Editing a nanobody against a phage HNH domain-containing protein

The target is an HNH domain-containing protein from unclassified Caudoviricetes, possibly a single domain of it: MGKKRRHTRVPPKPKSYSRALPGQCRFCAKPIFKNGFIHKRAQWHPMCALTWTIMNSPKDARRFVFIRDHGICAHCNYDCSPQGPDHARQIVQKLMQGFEVRKLGNWQLDHIVPLFAAQGNPDMWKLPNMQTLCEKCHVKKSKQDNETYSEFLCS

The starting nanobody, numbered sequentially like the target, is: QVQLQESGGGLVQAGGSLRLSCAASERISDFVTVGWFRQAPGREREFLAQIMLIIDFPYYAESVKDRTTISRDNAKNTVYLEMNNLNADDTGIYFCAASDSYGYVTEEGYDYWGQGTQVTVSS

Backbone model:
């Protein structure tokens, strides 16, 4: 039993998510400034909002992993993009212009430290803990994760 | 108001290089995207490069891709634009811009602008 469970895929909410005062960021609890003054109507720093979106939205996480990795498997360098490197660059250009792209290739977004072993560490839901794996490498990595992190599997 | 300040402009010899800096009054890492534009005399402002800060991902206009590098240094709160093999067509005012959003390559996608720095390329 080494598969991710539904509830372990939900990132931990920051303490400030529901407790931030007007002008405090819901992600980092720090003040939000505009023109040198606290911006009491704002709820998020832009980078914090993007970070939370990537953590909380599998669709957005996959989008940003593709922009970074272009569909290249981190373990074997196989090109998982829909139609090769030229097409992958075109997809990245569309994503950078705000267009939606439905097909990003046949690859798995893999958490380097699996989420079942995250122990509530929010960094495990961030881009540095995400990689592109082809199906073959993903299967191999998942088996290795079960062995490496067996203490966090259900008892 | 967020203040962006460009520096490093001036007179450059044809075939030479430039390195421009963009500093922010707030932390540069608080923006999602930082970009560079330029405006030659009598022409519209044109996109050169941008960097998406969450993944340090550079994106370049095709016309300058081969000779241009955008980078950042969080410790110095600065984004840099380097451009090599300059020619007279590179003369113009260079602007740093920043956005609270990602994925923009047009002027309309940038929320904050510097005053610009003049670059003049002589033969």

All structures and outcomes here are computed predictions, not measurements.

The first mutant combines V32->F in CDR1 with Y102->I and G103->S in CDR3. V32 rests on target P46 and L50, Y102 lies against target L50 and F64 and hydrogen-bonds to R63, and G103 pairs backbone to backbone with target Q97. The edits are predicted to weaken binding, so the starting design remains the baseline. F32 adds target M47, but I102 only grazes its neighbours and both hydrogen bonds disappear, which may explain the loss.

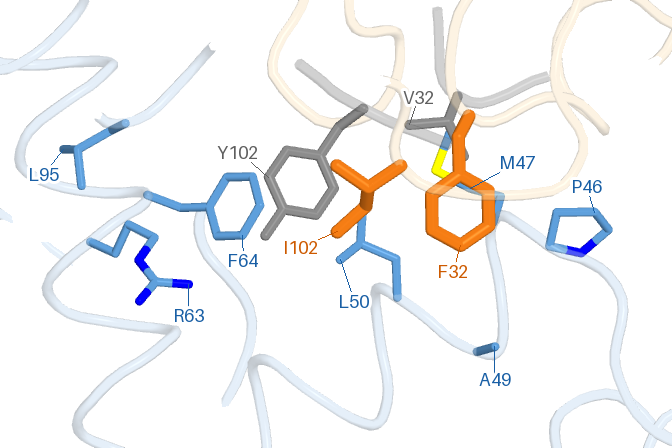
V32->F and Y102->I near target P46, L50 and F64, with old side chains gray, new ones orange and target residues blue. Each close-up shows one of several predicted models, with close polar atoms joined by dashes; only those that persist from model to model count as bonds in the text.

Next comes Y104->P in CDR3, where the tyrosine forms a backbone hydrogen bond with target M96. Its predicted binding is judged better, and it becomes the baseline. Proline has no amide hydrogen and only brushes target M96, while binder Q1 now touches target N35. These contacts hardly explain the gain; proline may favor a useful loop shape.

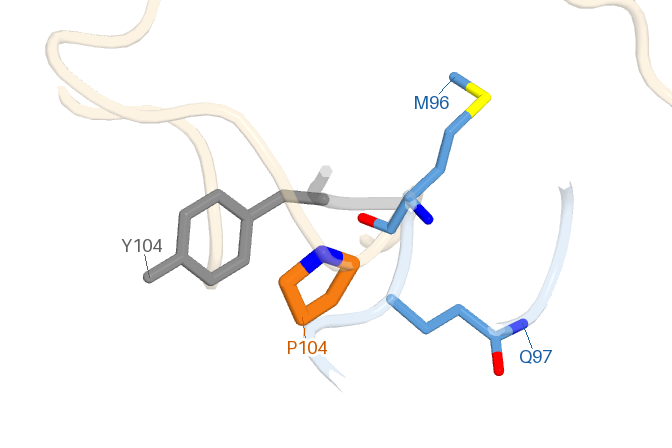
Y104->P beside target M96 and Q97.

The following mutant carries M52->Y and Y59->P in CDR2 and Y112->H in CDR3. M52 sits against target F64 and M96, Y59 touches target M96 and hydrogen-bonds to Q93, and Y112 skims target K34. This one is dropped, with far weaker predicted binding. Y52 gains hydrogen bonds to the backbone of target L95 and M96, but the pose shifts and P59 and H112 lose their predecessors' contacts. The new bonds apparently cannot pay for the disruption.

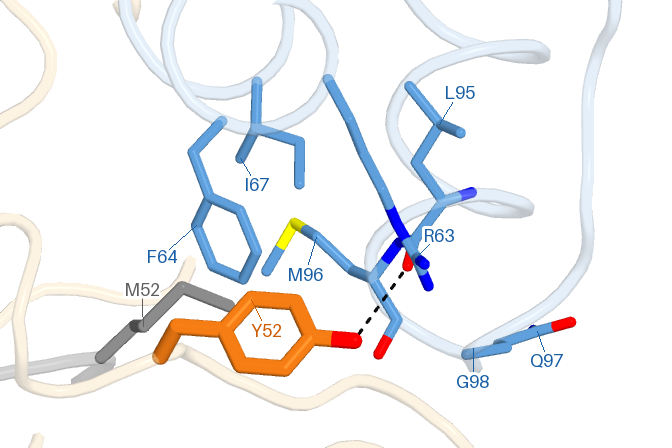
M52->Y among target F64, I67, L95 and M96.

R27->T, Y102->S and P104->K come together. R27, in CDR1, is near the like-charged target K30, Y102 contacts target R63 and F64, and P104 brushes target M96. When these edits enter the baseline, predicted binding holds about steady, and they are not kept. T27 makes no lasting contact, S102 retains only target F64, and K104 restores the backbone bond to target M96. Gains and losses may cancel.

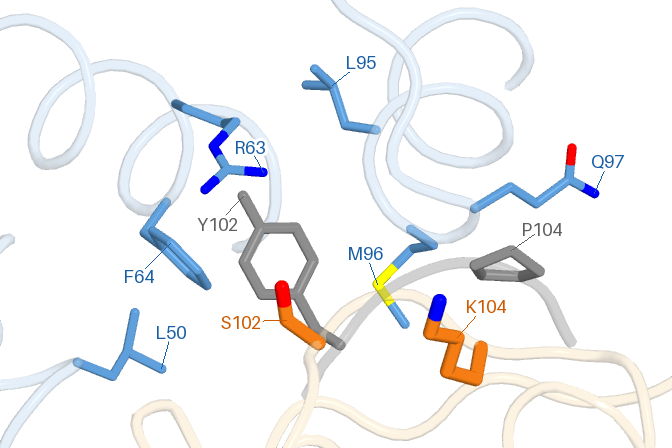
Y102->S and P104->K near target R63, F64 and M96.

The next edits are L53->R and Y59->R in CDR2, with Y112->S. L53 and Y112 lightly touch target M47 and K34 respectively, and Y59 engages target Q93 and M96. The predicted effect on binding is strongly negative, and no reliable pose emerges. Two arginines may be poorly suited to a largely nonpolar surface, but the edits cannot be separated.

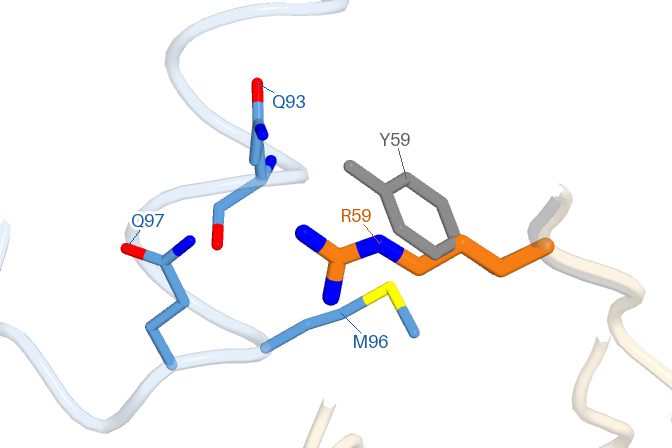
Y59->R laid onto the baseline's pose, near target Q93, M96 and Q97.

F31->V shrinks a CDR1 residue that grazes target M47, while Y102->Q removes the ring beside target R63 and F64. The pair leaves predicted binding essentially unchanged and is set aside. Q102 hydrogen-bonds to the backbone of target L95, and binder S29 gains contacts with target H45 and M47. The tyrosine's bond to target R63 seems replaceable.

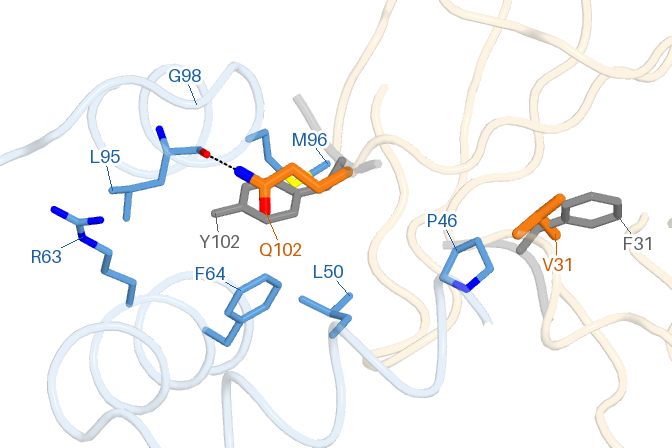
Y102->Q and F31->V near target P46, R63, F64 and L95.

F31->K alone changes the same residue at the edge of target M47. Its predicted binding is judged far worse, with no dependable pose. Since valine was tolerated in the previous mutant, the position probably needs nonpolar character more than size, perhaps to support the loop.

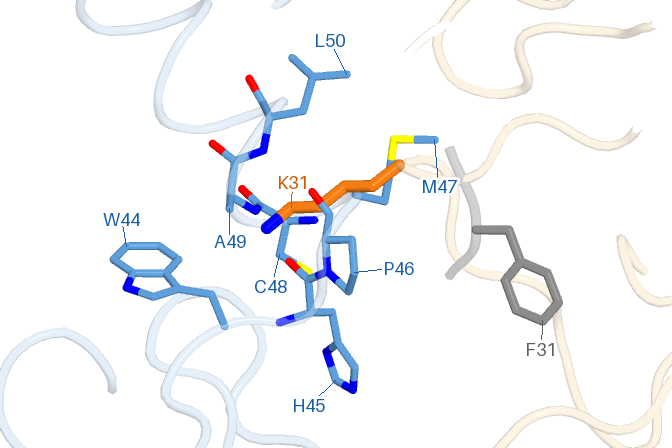
F31->K laid onto the baseline's pose, near target H45, P46 and M47.

Y102->R again replaces the tyrosine that contacts target R63 and F64. The mutant is dropped, as it is predicted to bind less well. R102 keeps target F64 and forms a salt bridge with D60, but also lies close to the positive R63. Repulsion may outweigh the new ion pair.

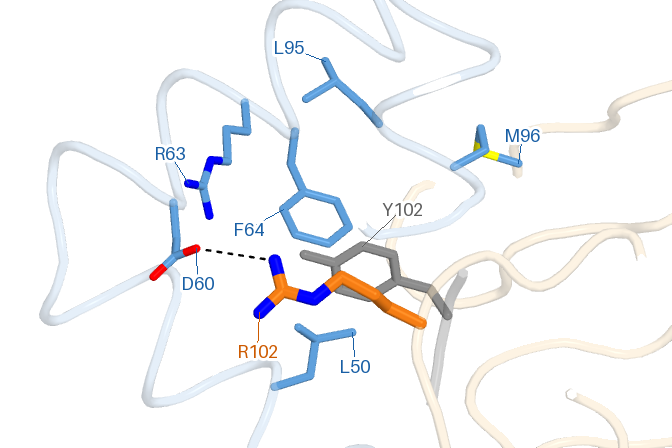
Y102->R near target D60, R63 and F64.

S29->I, I54->V and Y102->V alter all three CDRs. S29 skims target M47, binder I54 nestles among target M47, L50, T51, F64 and L127, and Y102 meets target R63 and F64. With these edits, predicted binding declines sharply. I29 stays peripheral and V102 finds nonpolar partners, but V54 loses target T51, F64 and L127 while picking up the target's own I54. The shorter side chain may underfill this hydrophobic patch.

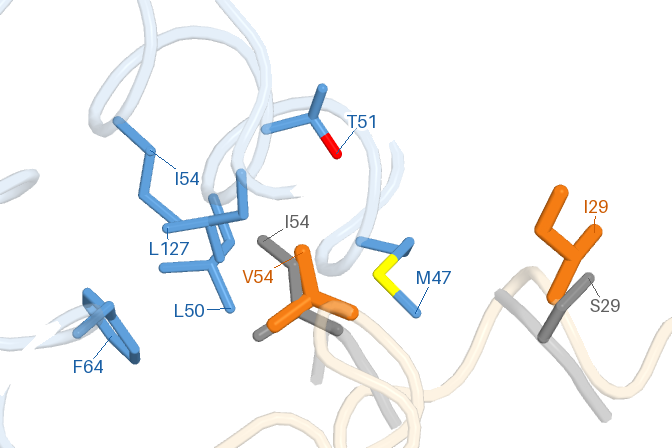
Binder I54->V and S29->I near target M47, L50, F64 and L127.

V32->W and the CDR3 edit D100->W replace two residues that both rest on target P46. The predicted effect is strongly negative, and the complex cannot be modelled with confidence. Two tryptophans probably need more room than this spot offers.

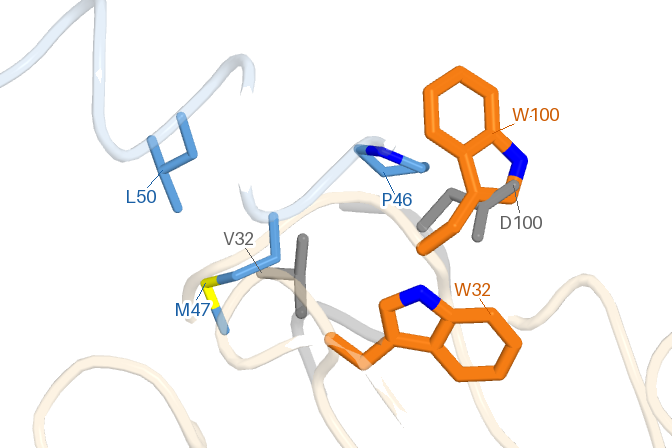
D100->W and V32->W laid onto the baseline's pose, near target P46, M47 and L50.

D30->G removes a CDR1 side chain that lightly touches target H45, P46 and M47, and I54->V again shortens the binder residue in the hydrophobic patch. Together they greatly weaken predicted binding. G30 only brushes target M47, and V54 keeps just target M47 and L50. Two large losses now share I54->V, which suggests that its missing methyl group matters, although the edit is never tested alone.

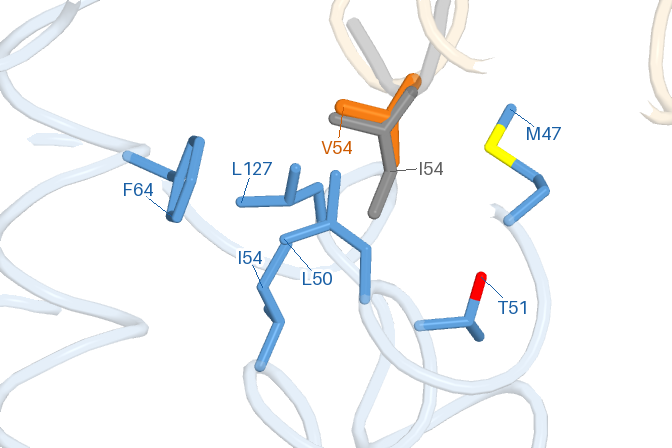
Binder I54->V among target M47, L50, T51, F64 and L127.

Another mutant joins R27->D, near target K30, with Y59->V, at target Q93 and M96, and D100->F, on target P46. Its predicted binding is judged worse. D27 forms no salt bridge, V59 loses touch with the target, and F100 still reaches only target P46. Losing the tyrosine's contacts is a plausible cause.

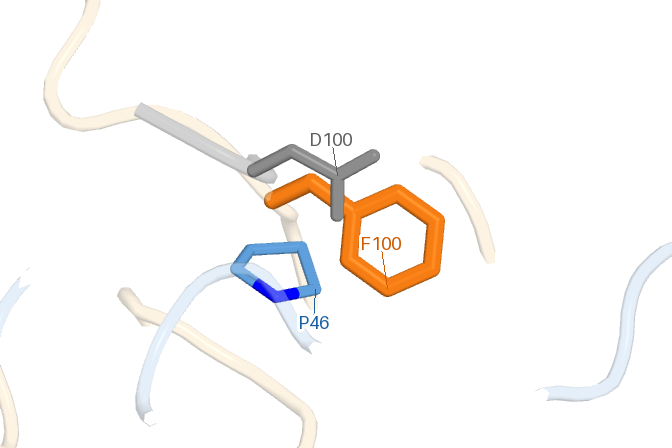
D100->F beside target P46.

V32->Y by itself replaces the valine on target P46. It is dropped, with far weaker predicted binding and no trustworthy pose. All three aromatic replacements here belong to losing mutants, so the space probably suits a small side chain.

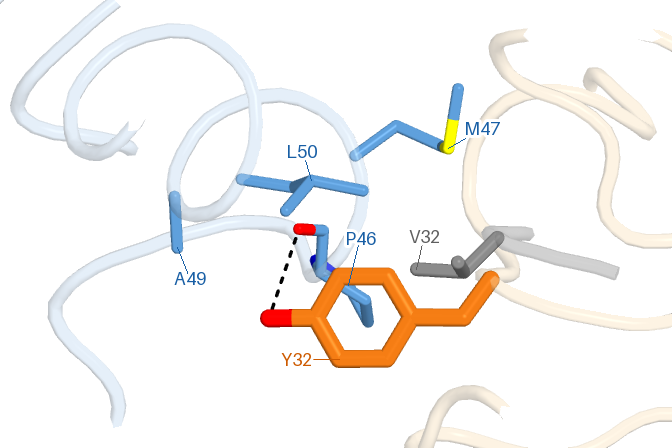
V32->Y laid onto the baseline's pose, near target P46, M47 and L50.

M52->Y now appears alone, replacing the methionine against target F64 and M96. When it is introduced, predicted binding falls steeply. Y52 hydrogen-bonds to the backbone of target M96 but loses F64. This edit could account for the earlier loss that included it, and flexible methionine likely fits where a rigid ring does not.

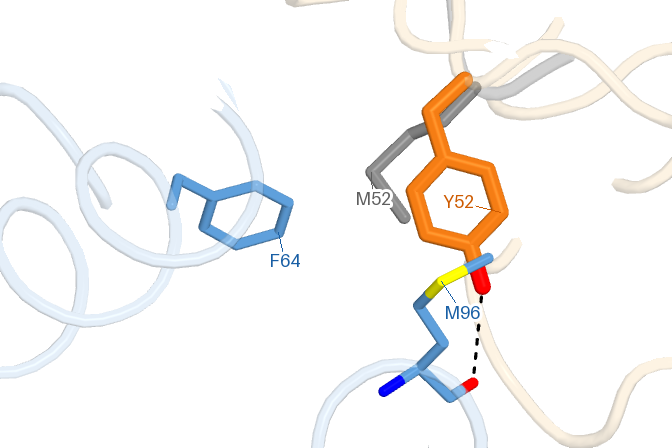
M52->Y beside target F64 and M96.

S29->E, D100->A and Y102->F change residues that graze target M47, rest on target P46 and contact target R63 and F64, respectively. The predicted effect is positive, and all three enter the baseline. E29 lies against target H45 and forms a backbone bond with M47, A100 keeps target P46, and F102 sits on target F64 and M96. Removing a charge and a hydroxyl from nonpolar contacts may help, but no single edit can be credited.

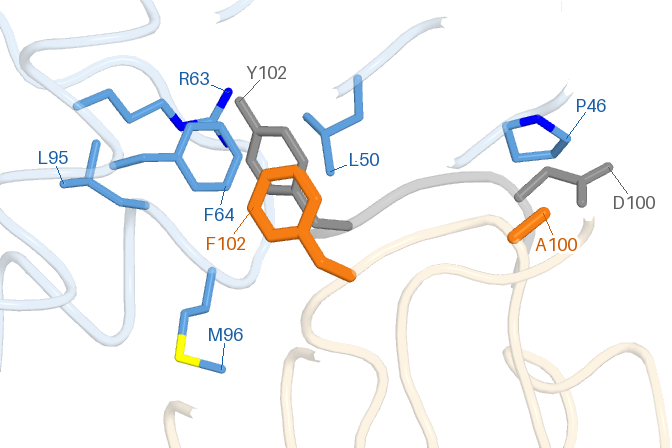
Y102->F and D100->A near target P46, L50, F64 and M96.

I28->P changes a CDR1 residue that just reaches target M47, and V105->P a CDR3 residue with no stable target contact. The pair strengthens predicted binding and is carried forward. Neither proline adds a contact, although binder F102 trades target M96 for L50. The benefit may come indirectly, from stiffer loops.

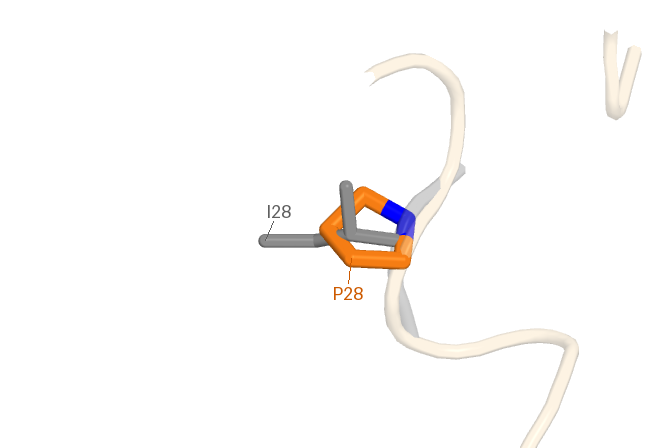
I28->P, with no target residue close enough to be drawn.

D30->S and L53->F are combined with the CDR2 edit F57->Y. D30 skims target H45 and P46, L53 lightly touches target M47, and F57 lies among target I67, H70, V92 and M96. Predicted binding is judged worse. S30 only grazes target P46, F53 leans on target M47, and Y57 keeps the same partners. Binder R27 and I55 lose target F33 and L127 respectively, perhaps through small loop shifts.

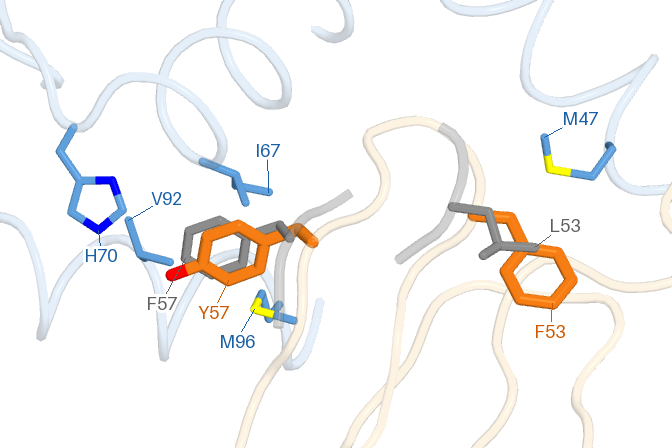
F57->Y and L53->F near target M47, I67, H70, V92 and M96.

F57->Y alone adds a hydroxyl to the ring among target I67, H70, V92 and M96. It brings no clear predicted gain or loss, and the baseline stands. The ring's contacts persist, so the previous decline probably involves D30->S, L53->F or both.

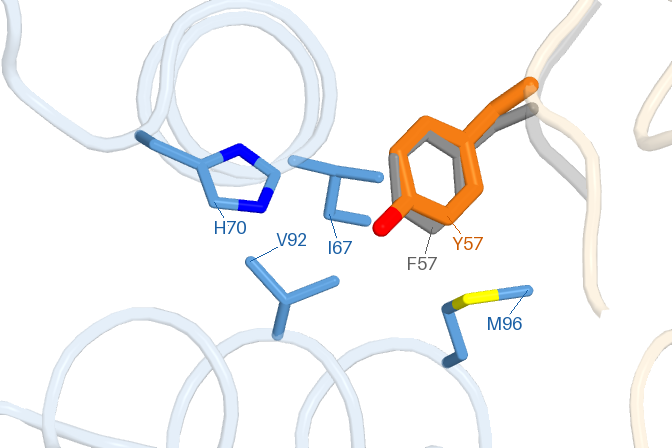
F57->Y among target I67, H70, V92 and M96.

The best design carries I28->P, S29->E, D100->A, Y102->F, Y104->P and V105->P. It is predicted to bind far better than the starting nanobody, with a confidently modelled interface.

Its sequence is: QVQLQESGGGLVQAGGSLRLSCAASERPEDFVTVGWFRQAPGREREFLAQIMLIIDFPYYAESVKDRTTISRDNAKNTVYLEMNNLNADDTGIYFCAASASFGPPTEEGYDYWGQGTQVTVSS

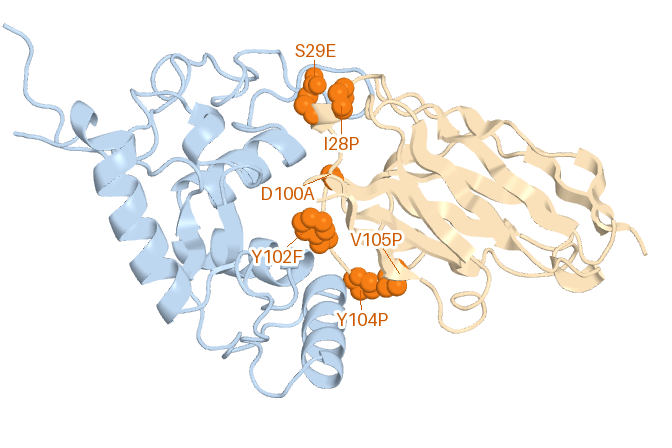
The final complex, with the target pale blue, the binder pale orange and side chains that differ from the start shown as orange spheres.

For this target, the predictions favor closely fitted nonpolar side chains on its helices. CDR2 carries much of the interface: methionine at binder position 52 against target F64 and M96, isoleucine at 54 against target L50, F64 and L127, isoleucine at 55 against target I67 and L127, phenylalanine or tyrosine at 57 against target I67, H70, V92 and M96, and tyrosine at 59 on target M96. Small residues at binder positions 32 and 100 suit target P46, phenylalanine at 102 covers target L50 and F64, and binder E29 meets target H45 and M47. Prolines at binder positions 28, 104 and 105 are favored despite little direct contact.

The predictions argue against aromatic bulk at binder position 32, tyrosine at 52, lysine at 31 and arginine at 102, and, less directly, against shortening 54 or replacing 59. A new hydrogen bond or salt bridge is not by itself enough to improve predicted binding.